Designing an antibody Fv against an ArsR/SmtB family transcription factor

The target is a bacterial transcription factor of the ArsR/SmtB family, or possibly one domain of it.

Target sequence: MLNDNAEARDDAADPLDAIELQEMLLVLGDPVRFKIVKGLARLGEANCTRLDLPVSKSTATHHFQVLRNAGVISTRNEGTARLSTLREREMERRFPGFLKAVLQQQD

The site spans helices, strands and a loop. Helical A41, R42 and L43 lead into a loop holding G44, E45 and A46, with R50 just beyond. Strand residues L83 and T85 and helical E88, R89, E92, L99, K100 and L103 complete a surface that mixes both charges with nonpolar patches.

Starting Fv: VH: EVQLVESGGGLVQPGGSLRLSCAASGFDFDWYAMSWVRQAPGKGLEWVSLINKYDVTYYADSVKGRFIISRDNSKNTLYLQMNSLRAEDTAVYYCARNEKPRPFSVWGQGTTVTVSS VL: DIQLTQSPSFLSASVGDRVTITCRASQGIGSWFAWYQQKPGKAPKLLIYGASNLQSGVPSRFSGSGSGTEFKLTISSLQPEDFATYYCQQVYQIPPITFGQGTRLEIK

Structure prediction before any mutation:
Amino acid sequence: MLNDNAEARDDAADPLDAIELQEMLLVLGDPVRFKIVKGLARLGEANCTRLDLPVSKSTATHHFQVLRNAGVISTRNEGTARLSTLREREMERRFPGFLKAVLQQQD
Amino acid sequence: EVQLVESGGGLVQPGGSLRLSCAASGFDFDWYAMSWVRQAPGKGLEWVSLINKYDVTYYADSVKGRFIISRDNSKNTLYLQMNSLRAEDTAVYYCARNEKPRPFSVWGQGTTVTVSS
Amino acid sequence: DIQLTQSPSFLSASVGDRVTITCRASQGIGSWFAWYQQKPGKAPKLLIYGASNLQSGVPSRFSGSGSGTEFKLTISSLQPEDFATYYCQQVYQIPPITFGQGTRLEIK
């Protein structure tokens, strides 16, 4: 995890260990955050522009931060780009089968 | 050693069916998206299909409705079921591992499919 | 769909030459872009990913540049083993993943 996640790593506690399933469902229940997660699963990693979200850049930044704080995504810098990925192995560890069940469903 | 080995190619009549297999070894197969890429004789590369780790599938328009990509993680094997084959499906078929940020860092040797009367 | 057009389609060059192959995308694709080398009878081999990152095991005479809509692969001093067909690829839009039509590099 790069600089964006340094604070989450400092306390040695994964945010996923503290979040309960019901709260995770609320995090992923937002239409924009769901679109972000589906897009990252499809593309592997992406910045805001590549995901082509139907909201302003400032609104998208908020949703990335909510996902990051919940432990769903991690973000790294590559040059001038901020690239996000799903924390797929950590999500599978904390909530076995959850991402697959959610992402297999077509809207 | 990371390895992908395709099999199941052969000669088939137009309208026929064929199933390709790709045996994977040397990596954690469950955690990667996998693709099929084909190359007709003397032609360039054409992406055919992708299946991600969540079993969500994507297809090129030229094969949609005729080809079915699938995976069996317990056997570390990728499949391509090819139905209603046409002469233009004649190609070498490669399996490839998708990975971020590298799109296709690992390829198999290819298996040849010939569709002719 | 994003179209990739390579130029030239054929290139004849001598050992020791500096060569450049260009790939143009029909829309902006950032740096979600790769180059492959393919020798006859072999699978393609990844050379460059992320437009400019050299894949492990690829000689440093290969380099990639560009972003957005125009990308270049440069071989600084051509070696005998570099005579092959080169393909560009975009992964910005999936589906579909698309390739350029190829550039065949031949010995002069």
């Amino acid at each position: 995890m790069l600089n964006d996640n340094a604070e989450a790593r400092d306390d040695a506690a994964d945010p996923l260990d503290a979040i309960e399933l019901q709260e995770m469902l609320l995090v992923l229940g937002d239409p924009v955050r769901f679109k972000i997660v589906k897009g990252l699963a499809r593309l592997g990693e992406a910045n805001c522009t590549r995901l082509d979200l139907p909201v302003s850049k400032s609104t998208a930044t908020h949703h990335f931060q909510v996902l990051r704080n919940a432990g769903v995504i991690s973000t790294r810098n590559e040059g001038t780009a901020r690239l996000s990925t799903l924390r797929e192995r950590e999500m599978e560890r904390r909530f076995p089968g959850f991402l697959k069940a959610v992402l297999q469903q077509q809207d | 050693e990371v390895q992908l080995v395709e099999s199941g190619g052969g000669l088939v009549q137009p309208g026929g069916s064929l199933r390709l297999s790709c045996a994977a070894s040397g990596f954690d197969f469950d955690w990667y998206a996998m693709s099929w890429v084909r190359q007709a004789p003397g032609k360039g590369l054409e992406w055919v299909s992708l299946i991600n780790k969540y079993d969500v599938t994507y297809y090129a328009d030229s094969v949609k409705g005729r080809f079915i990509i699938s995976r069996d993680n317990s056997k570390n094997t990728l499949y391509l079921q090819m139905n209603s084959l046409r002469a233009e499906d004649t190609a070498v078929y490669y399996c490839a591992r998708n990975e971020k940020p590298r799109p296709f860092s690992v390829w198999g040797q290819g298996t040849t499919v010939t569709v002719s009367s | 769909d994003i179209q990739l057009t390579q130029s030239p389609s054929f290139l004849s060059a001598s050992v020791g030459d500096r060569v450049t192959i260009t790939c143009r995308a029909s829309q902006g694709i950032g740096s979600w872009f790769a180059w492959y080398q393919q020798k006859p009878g072999k699978a393609p081999k990844l050379l460059i990913y992320g437009a400019s990152n050299l894949q492990s095991g690829v000689p440093s005479r290969f380099s990639g540049s560009g972003s957005g809509t125009e990308f270049k692969l440069t071989i600084s001093s051509l070696q005998p083993e570099d005579f092959a067909t080169y393909y560009c690829q975009q992964v910005y839009q999936i589906p579909p993943i698309t390739f350029g039509q190829g550039t065949r590099l031949e010995i002069k």

Binder residues carry the label VH or VL and are numbered sequentially along each chain, and unlabelled residues belong to the target. Each step mutates the template, meaning the best design so far. All structures and binding outcomes here are computer predictions, not measurements.

1. VL W32 in CDR-L1 rests against E45, A46, R50 and L83. VL I94 in CDR-L3 touches L43 and hydrogen bonds to R42 through its backbone. What is the expected binding outcome of VL W32K with VL I94Y, relative to the template?

Result: Likely impaired, by a large margin, so the template stays. The variant has no reliable modelled pose from which to read contacts. Lysine would replace a broad ring with a positive charge near R50, and tyrosine may crowd L43, but either mutation could be responsible.

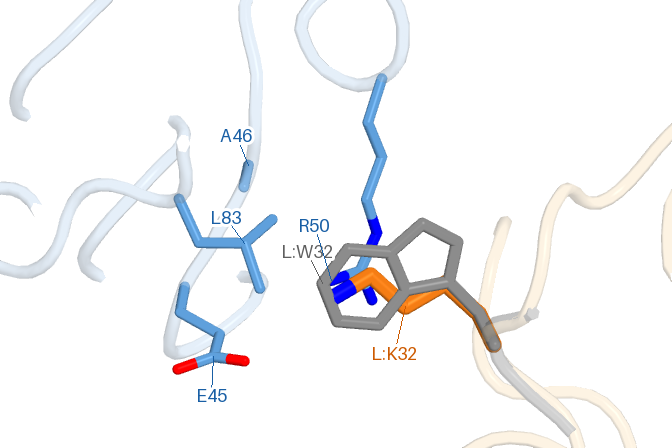
VL W32K, laid onto the earlier design's pose near E45, A46, R50 and L83, with the old side chain gray, the new one orange and target residues blue. Throughout, dashed lines are the polar contacts of just the one model drawn; the text goes by what most predictions agree on, which may be fewer bonds.

2. VH K53 in CDR-H2 lies against E88 and forms a salt bridge with it, while VH S105 in CDR-H3 makes no lasting target contact. Do VH K53L and VH S105D together help or hurt predicted binding?

Result: They help, and both enter the template. VH L53 still lies against E88 without the salt bridge, VH D105 has no steady contact, and VH N52 gains a hydrogen bond to the backbone of A41. The lost bridge may be dispensable because VH K100 also pairs with E88 in the starting design. The gain cannot be assigned to either mutation alone.

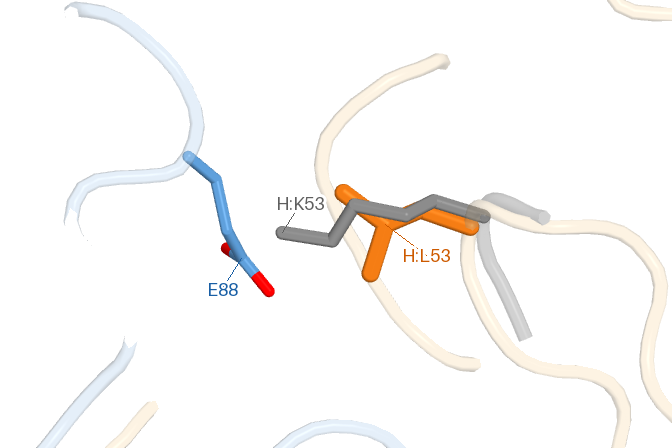
VH K53L beside target E88.

3. VL Y92 in CDR-L3 leans on R50 and hydrogen bonds to it through its backbone. Does VL Y92F make this a better or a worse binder in the prediction?

Result: Neither; it stays comparable, and the template keeps tyrosine. VL F92 preserves both interactions with R50. This suggests that the ring and backbone do the work here, with little owed to the hydroxyl.

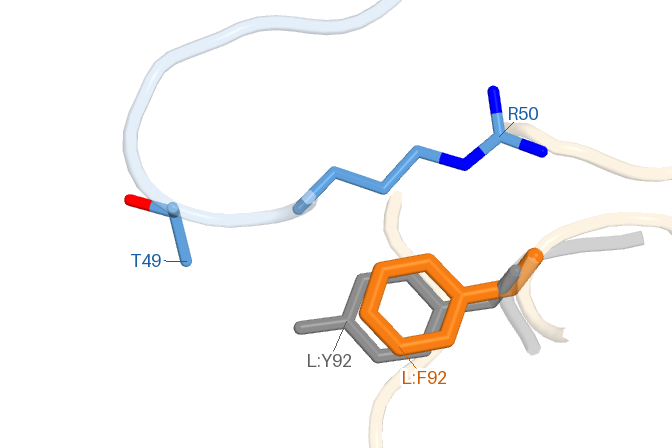
VL Y92F with target T49 and R50.

4. In CDR-H2, VH N52 hydrogen bonds to the backbone of A41, and VH Y58 lies against R42. Is the variant with VH N52F and VH Y58T predicted to bind worse than the template?

Result: Yes, far worse, and both mutations are dropped. No dependable pose emerges. Phenylalanine is bulkier than asparagine and cannot make its hydrogen bond, while threonine offers R42 much less surface than a ring does. Either change could explain the loss.

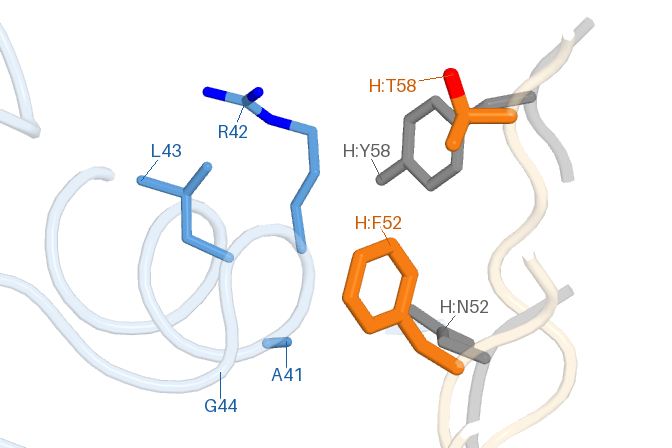
VH N52F and VH Y58T with target A41, R42, L43 and G44.

5. VL V91 in CDR-L3 meets the target through a hydrogen bond from its backbone to R50. How is VL V91D expected to bind relative to the template?

Result: Likely better, so aspartate is carried forward. VL D91 makes the same backbone bond and no new salt bridge, so the contacts do not explain the gain. A negative charge near the positive R50 may be favorable even without direct pairing.

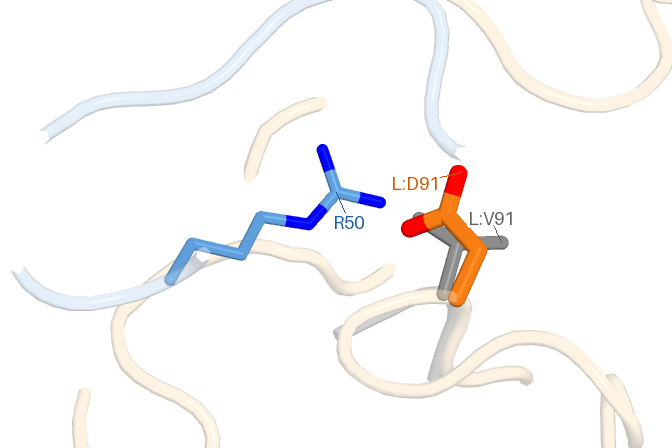
VL V91D beside target R50.

6. VL W32 covers E45, A46, R50 and L83, and the backbone of VL D91 bonds to R50. Does combining VL W32F with VL D91V help or hurt predicted binding?

Result: It hurts, and the template is unchanged. VL F32 reaches R50 and L83 but loses E45 and A46. VL V91 keeps the backbone bond, and VL N53 picks up a hydrogen bond to E78. The smaller ring may cover the loop too poorly, but the pair also undoes the gain of step 5, so the ring's share is uncertain.

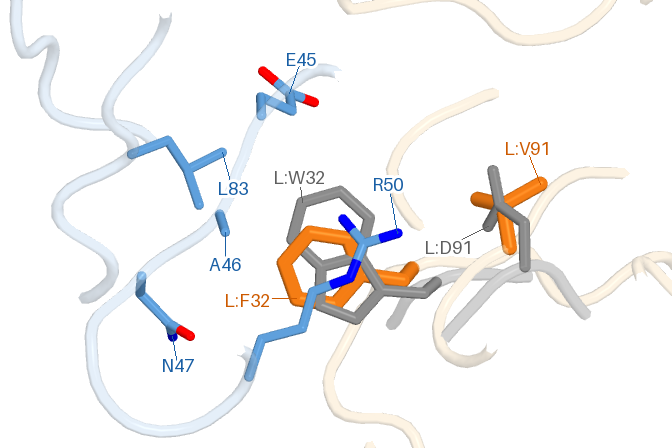
VL W32F and VL D91V with target E45, A46, N47, R50 and L83.

7. VH L53 in CDR-H2 sits against E88. Would VH L53I give a better or a worse predicted binder?

Result: A better binder, and it becomes the template. VH I53 also sits against E88, so the contacts leave the difference unexplained. Isoleucine branches closer to the backbone, which may steady the loop or fit the nonpolar part of the glutamate side chain more closely.

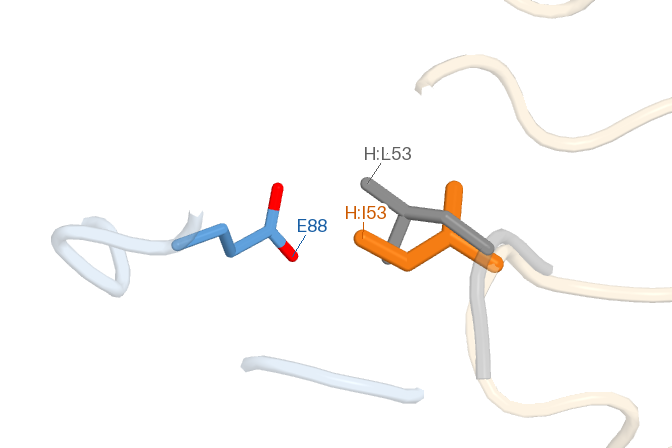
VH L53I beside target E88.

8. VL D91 still bonds to R50 through its backbone. Is a variant carrying only VL D91V expected to bind worse than the template?

Result: Yes, it is worse, and aspartate stays. The backbone bond survives with valine, which again points to a benefit from negative charge near R50. This reversal may therefore account for some or all of the loss in step 6.

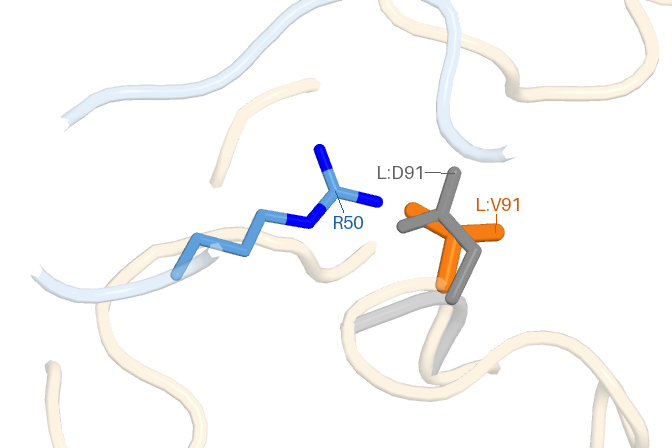
VL D91V beside target R50.

9. VL D91 and VL Y92 both direct backbone hydrogen bonds to R50, and the tyrosine also rests on it. What binding outcome is expected for VL D91V with VL Y92F?

Result: Likely impaired relative to the template, so neither is kept. The backbone bonds and the ring contact all persist. Given steps 3 and 8, losing the aspartate is the probable cause, and phenylalanine does not make up for it.

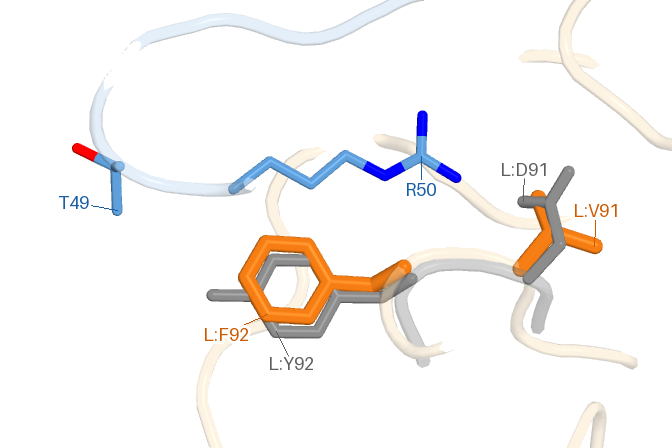
VL D91V and VL Y92F with target T49 and R50.

10. VH Y54 in CDR-H2 nestles among A41, E88, L99, K100 and L103, and its backbone hydrogen bonds to Q104. Is VH Y54H predicted to help or hurt?

Result: It hurts, so tyrosine remains. VH H54 adds a hydrogen bond to E88 and keeps the other interactions, except that it no longer reaches A41. The smaller, more polar ring probably fills this partly hydrophobic recess less well, and the added bond does not appear to compensate.

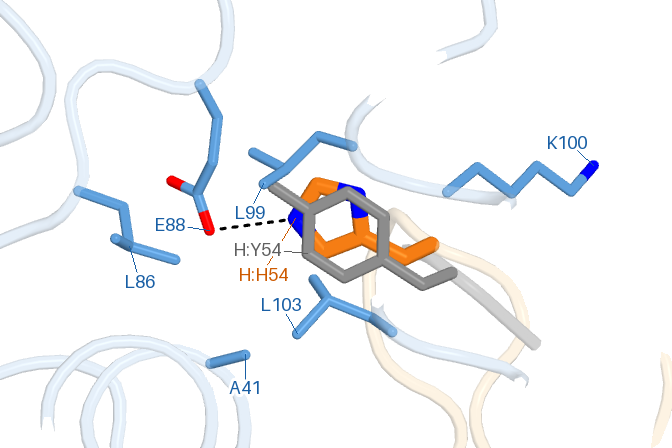
VH Y54H among target A41, L86, E88, L99, K100 and L103.

11. VL W32 spans E45, A46, R50 and L83, while VL I94 touches L43 and bonds to R42 through its backbone. Do VL W32F and VL I94V make a better or a worse binder in the prediction?

Result: A worse binder, and the template stands. VL V94 retains the contacts of isoleucine, whereas VL F32 touches only R50. The reduced coverage makes the tryptophan's removal the likelier cause, although the shorter valine could contribute.

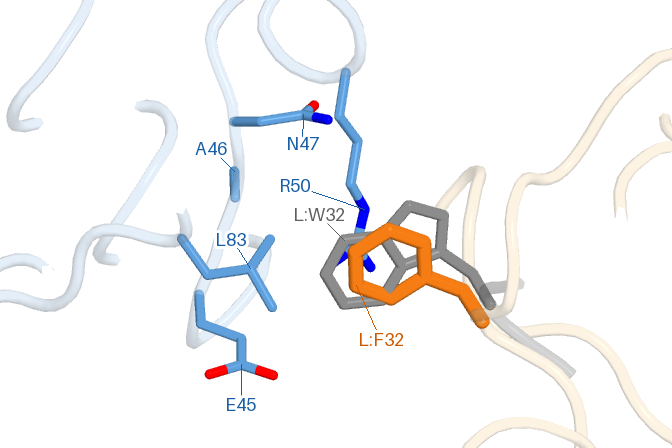
VL W32F with target E45, A46, N47, R50 and L83.

12. VL D91 has its backbone hydrogen bond to R50. Is the VL D91K variant predicted to be worse at binding than the template?

Result: Yes, it is worse, and it is set aside. VL K91 makes the same backbone bond but brings a positive charge near the arginine. Aspartate now outperforms both a neutral and a positive residue, which fits an electrostatic explanation.

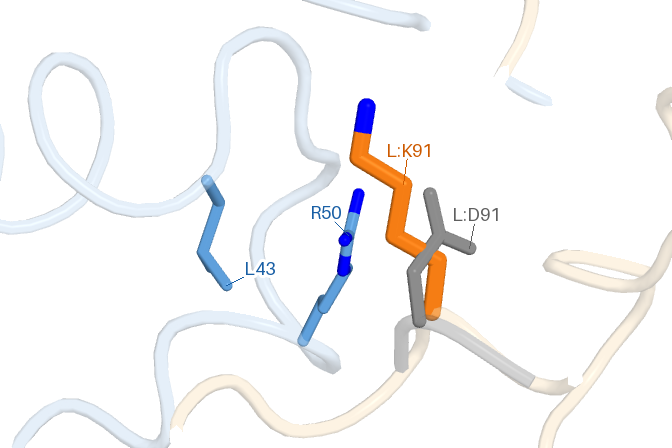
VL D91K with target L43 and R50.

13. VH P103 in CDR-H3 has no steady contact with the target, and VL D91 bonds to R50 through its backbone. What is the expected binding outcome of VH P103N with VL D91V?

Result: Likely improved relative to the template, and both are carried forward. VL V91 keeps its bond and VH N103 makes no steady contact, but the backbone of nearby VH P101 now hydrogen bonds to R50. Because VL D91V alone is unfavorable on the same template (step 8), the gain points to VH P103N, at least in this pairing. Removing the proline may free CDR-H3 to settle against R50.

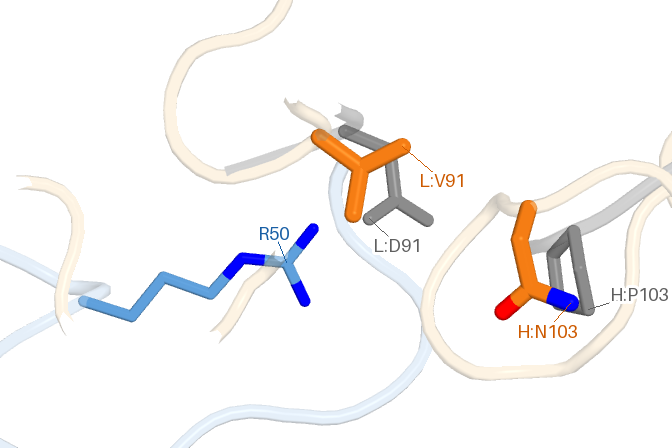
VH P103N and VL D91V with target R50.

14. VL I94 in CDR-L3 rests on L43, with its backbone bonded to R42. Does VL I94L help or hurt predicted binding?

Result: Neither, so isoleucine stays. VL L94 keeps both interactions and also leans on R42, without a clear benefit. The position seems to accept either shape of a medium-sized aliphatic side chain.

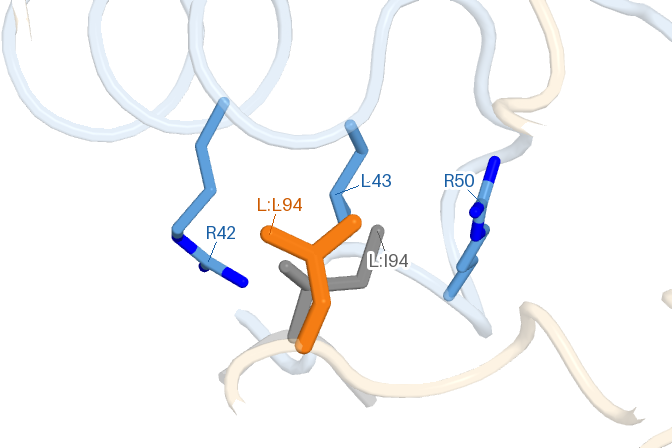
VL I94L with target R42, L43 and R50.

15. VH Y58 in CDR-H2 lies against R42. Would VH Y58R turn this into a better or a worse predicted binder?

Result: A far worse binder, and the template is retained. The variant yields no trustworthy pose. An aromatic face suits an arginine partner, whereas a second arginine removes that face and may repel R42. Loss of the ring could also help explain step 4, where threonine takes this position.

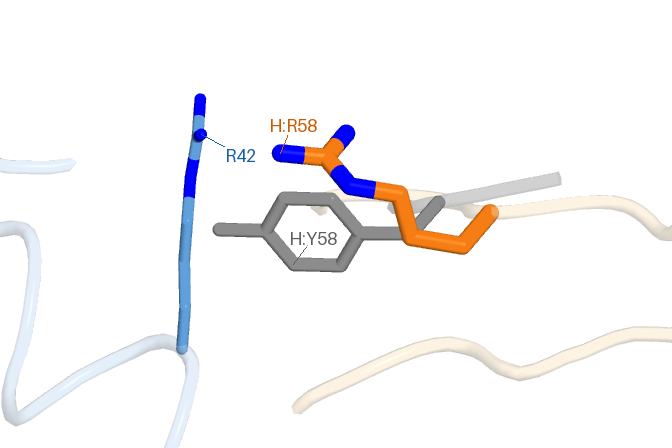
VH Y58R beside target R42.

The best design overall comes from step 13. It carries VH K53I, VH P103N and VH S105D, with VL back at its starting sequence. It is predicted to bind far better than the starting Fv, and its interface is modelled with confidence.

Final Fv: VH: EVQLVESGGGLVQPGGSLRLSCAASGFDFDWYAMSWVRQAPGKGLEWVSLINIYDVTYYADSVKGRFIISRDNSKNTLYLQMNSLRAEDTAVYYCARNEKPRNFDVWGQGTTVTVSS VL: DIQLTQSPSFLSASVGDRVTITCRASQGIGSWFAWYQQKPGKAPKLLIYGASNLQSGVPSRFSGSGSGTEFKLTISSLQPEDFATYYCQQVYQIPPITFGQGTRLEIK

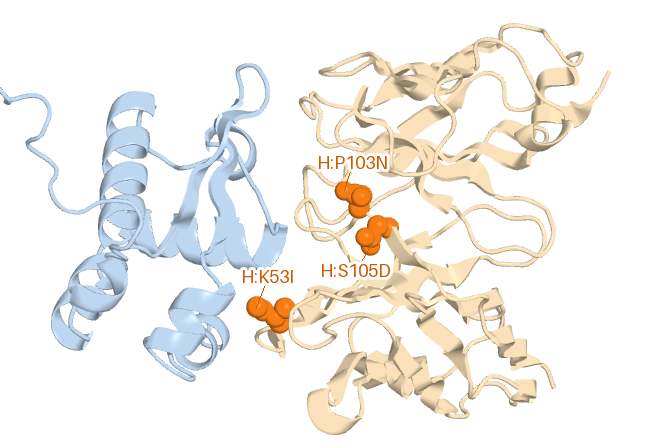
The final complex, with the target pale blue, the binder pale orange and side chains that differ from the start shown as orange spheres.

For this target, the predictions favor aromatic side chains at the main packing sites. VH Y58 against R42 and VH Y54 among A41, L99, K100 and L103 each have support from a single mutation. VL W32 across E45, A46, R50 and L83 also looks worth keeping, though it is only changed alongside other residues. VL 92 accepts tyrosine or phenylalanine against R50.

Aliphatic residues suit VH 53, where isoleucine is favored over leucine beside E88, and VL 94, where either serves beside L43. The final model also has salt bridges from VH D28 to R89, VH D55 to K100 and VH K100 to E88. VH W31 covers E88, R89 and E92, and VH N52 and VH R102 bond to the target backbone around A41. None of these salt-bridging, covering or backbone-bonding residues is tested alone.

Around R50, the predictions favor backbone hydrogen bonds from CDR-L3 and CDR-H3, apparently helped by asparagine in place of proline at VH 103. Aspartate is preferred at VL 91 while that proline is present, and its combination with VH N103 remains untested. The changes to avoid are positive charges next to R42 or R50 and smaller rings where a large aromatic covers the target.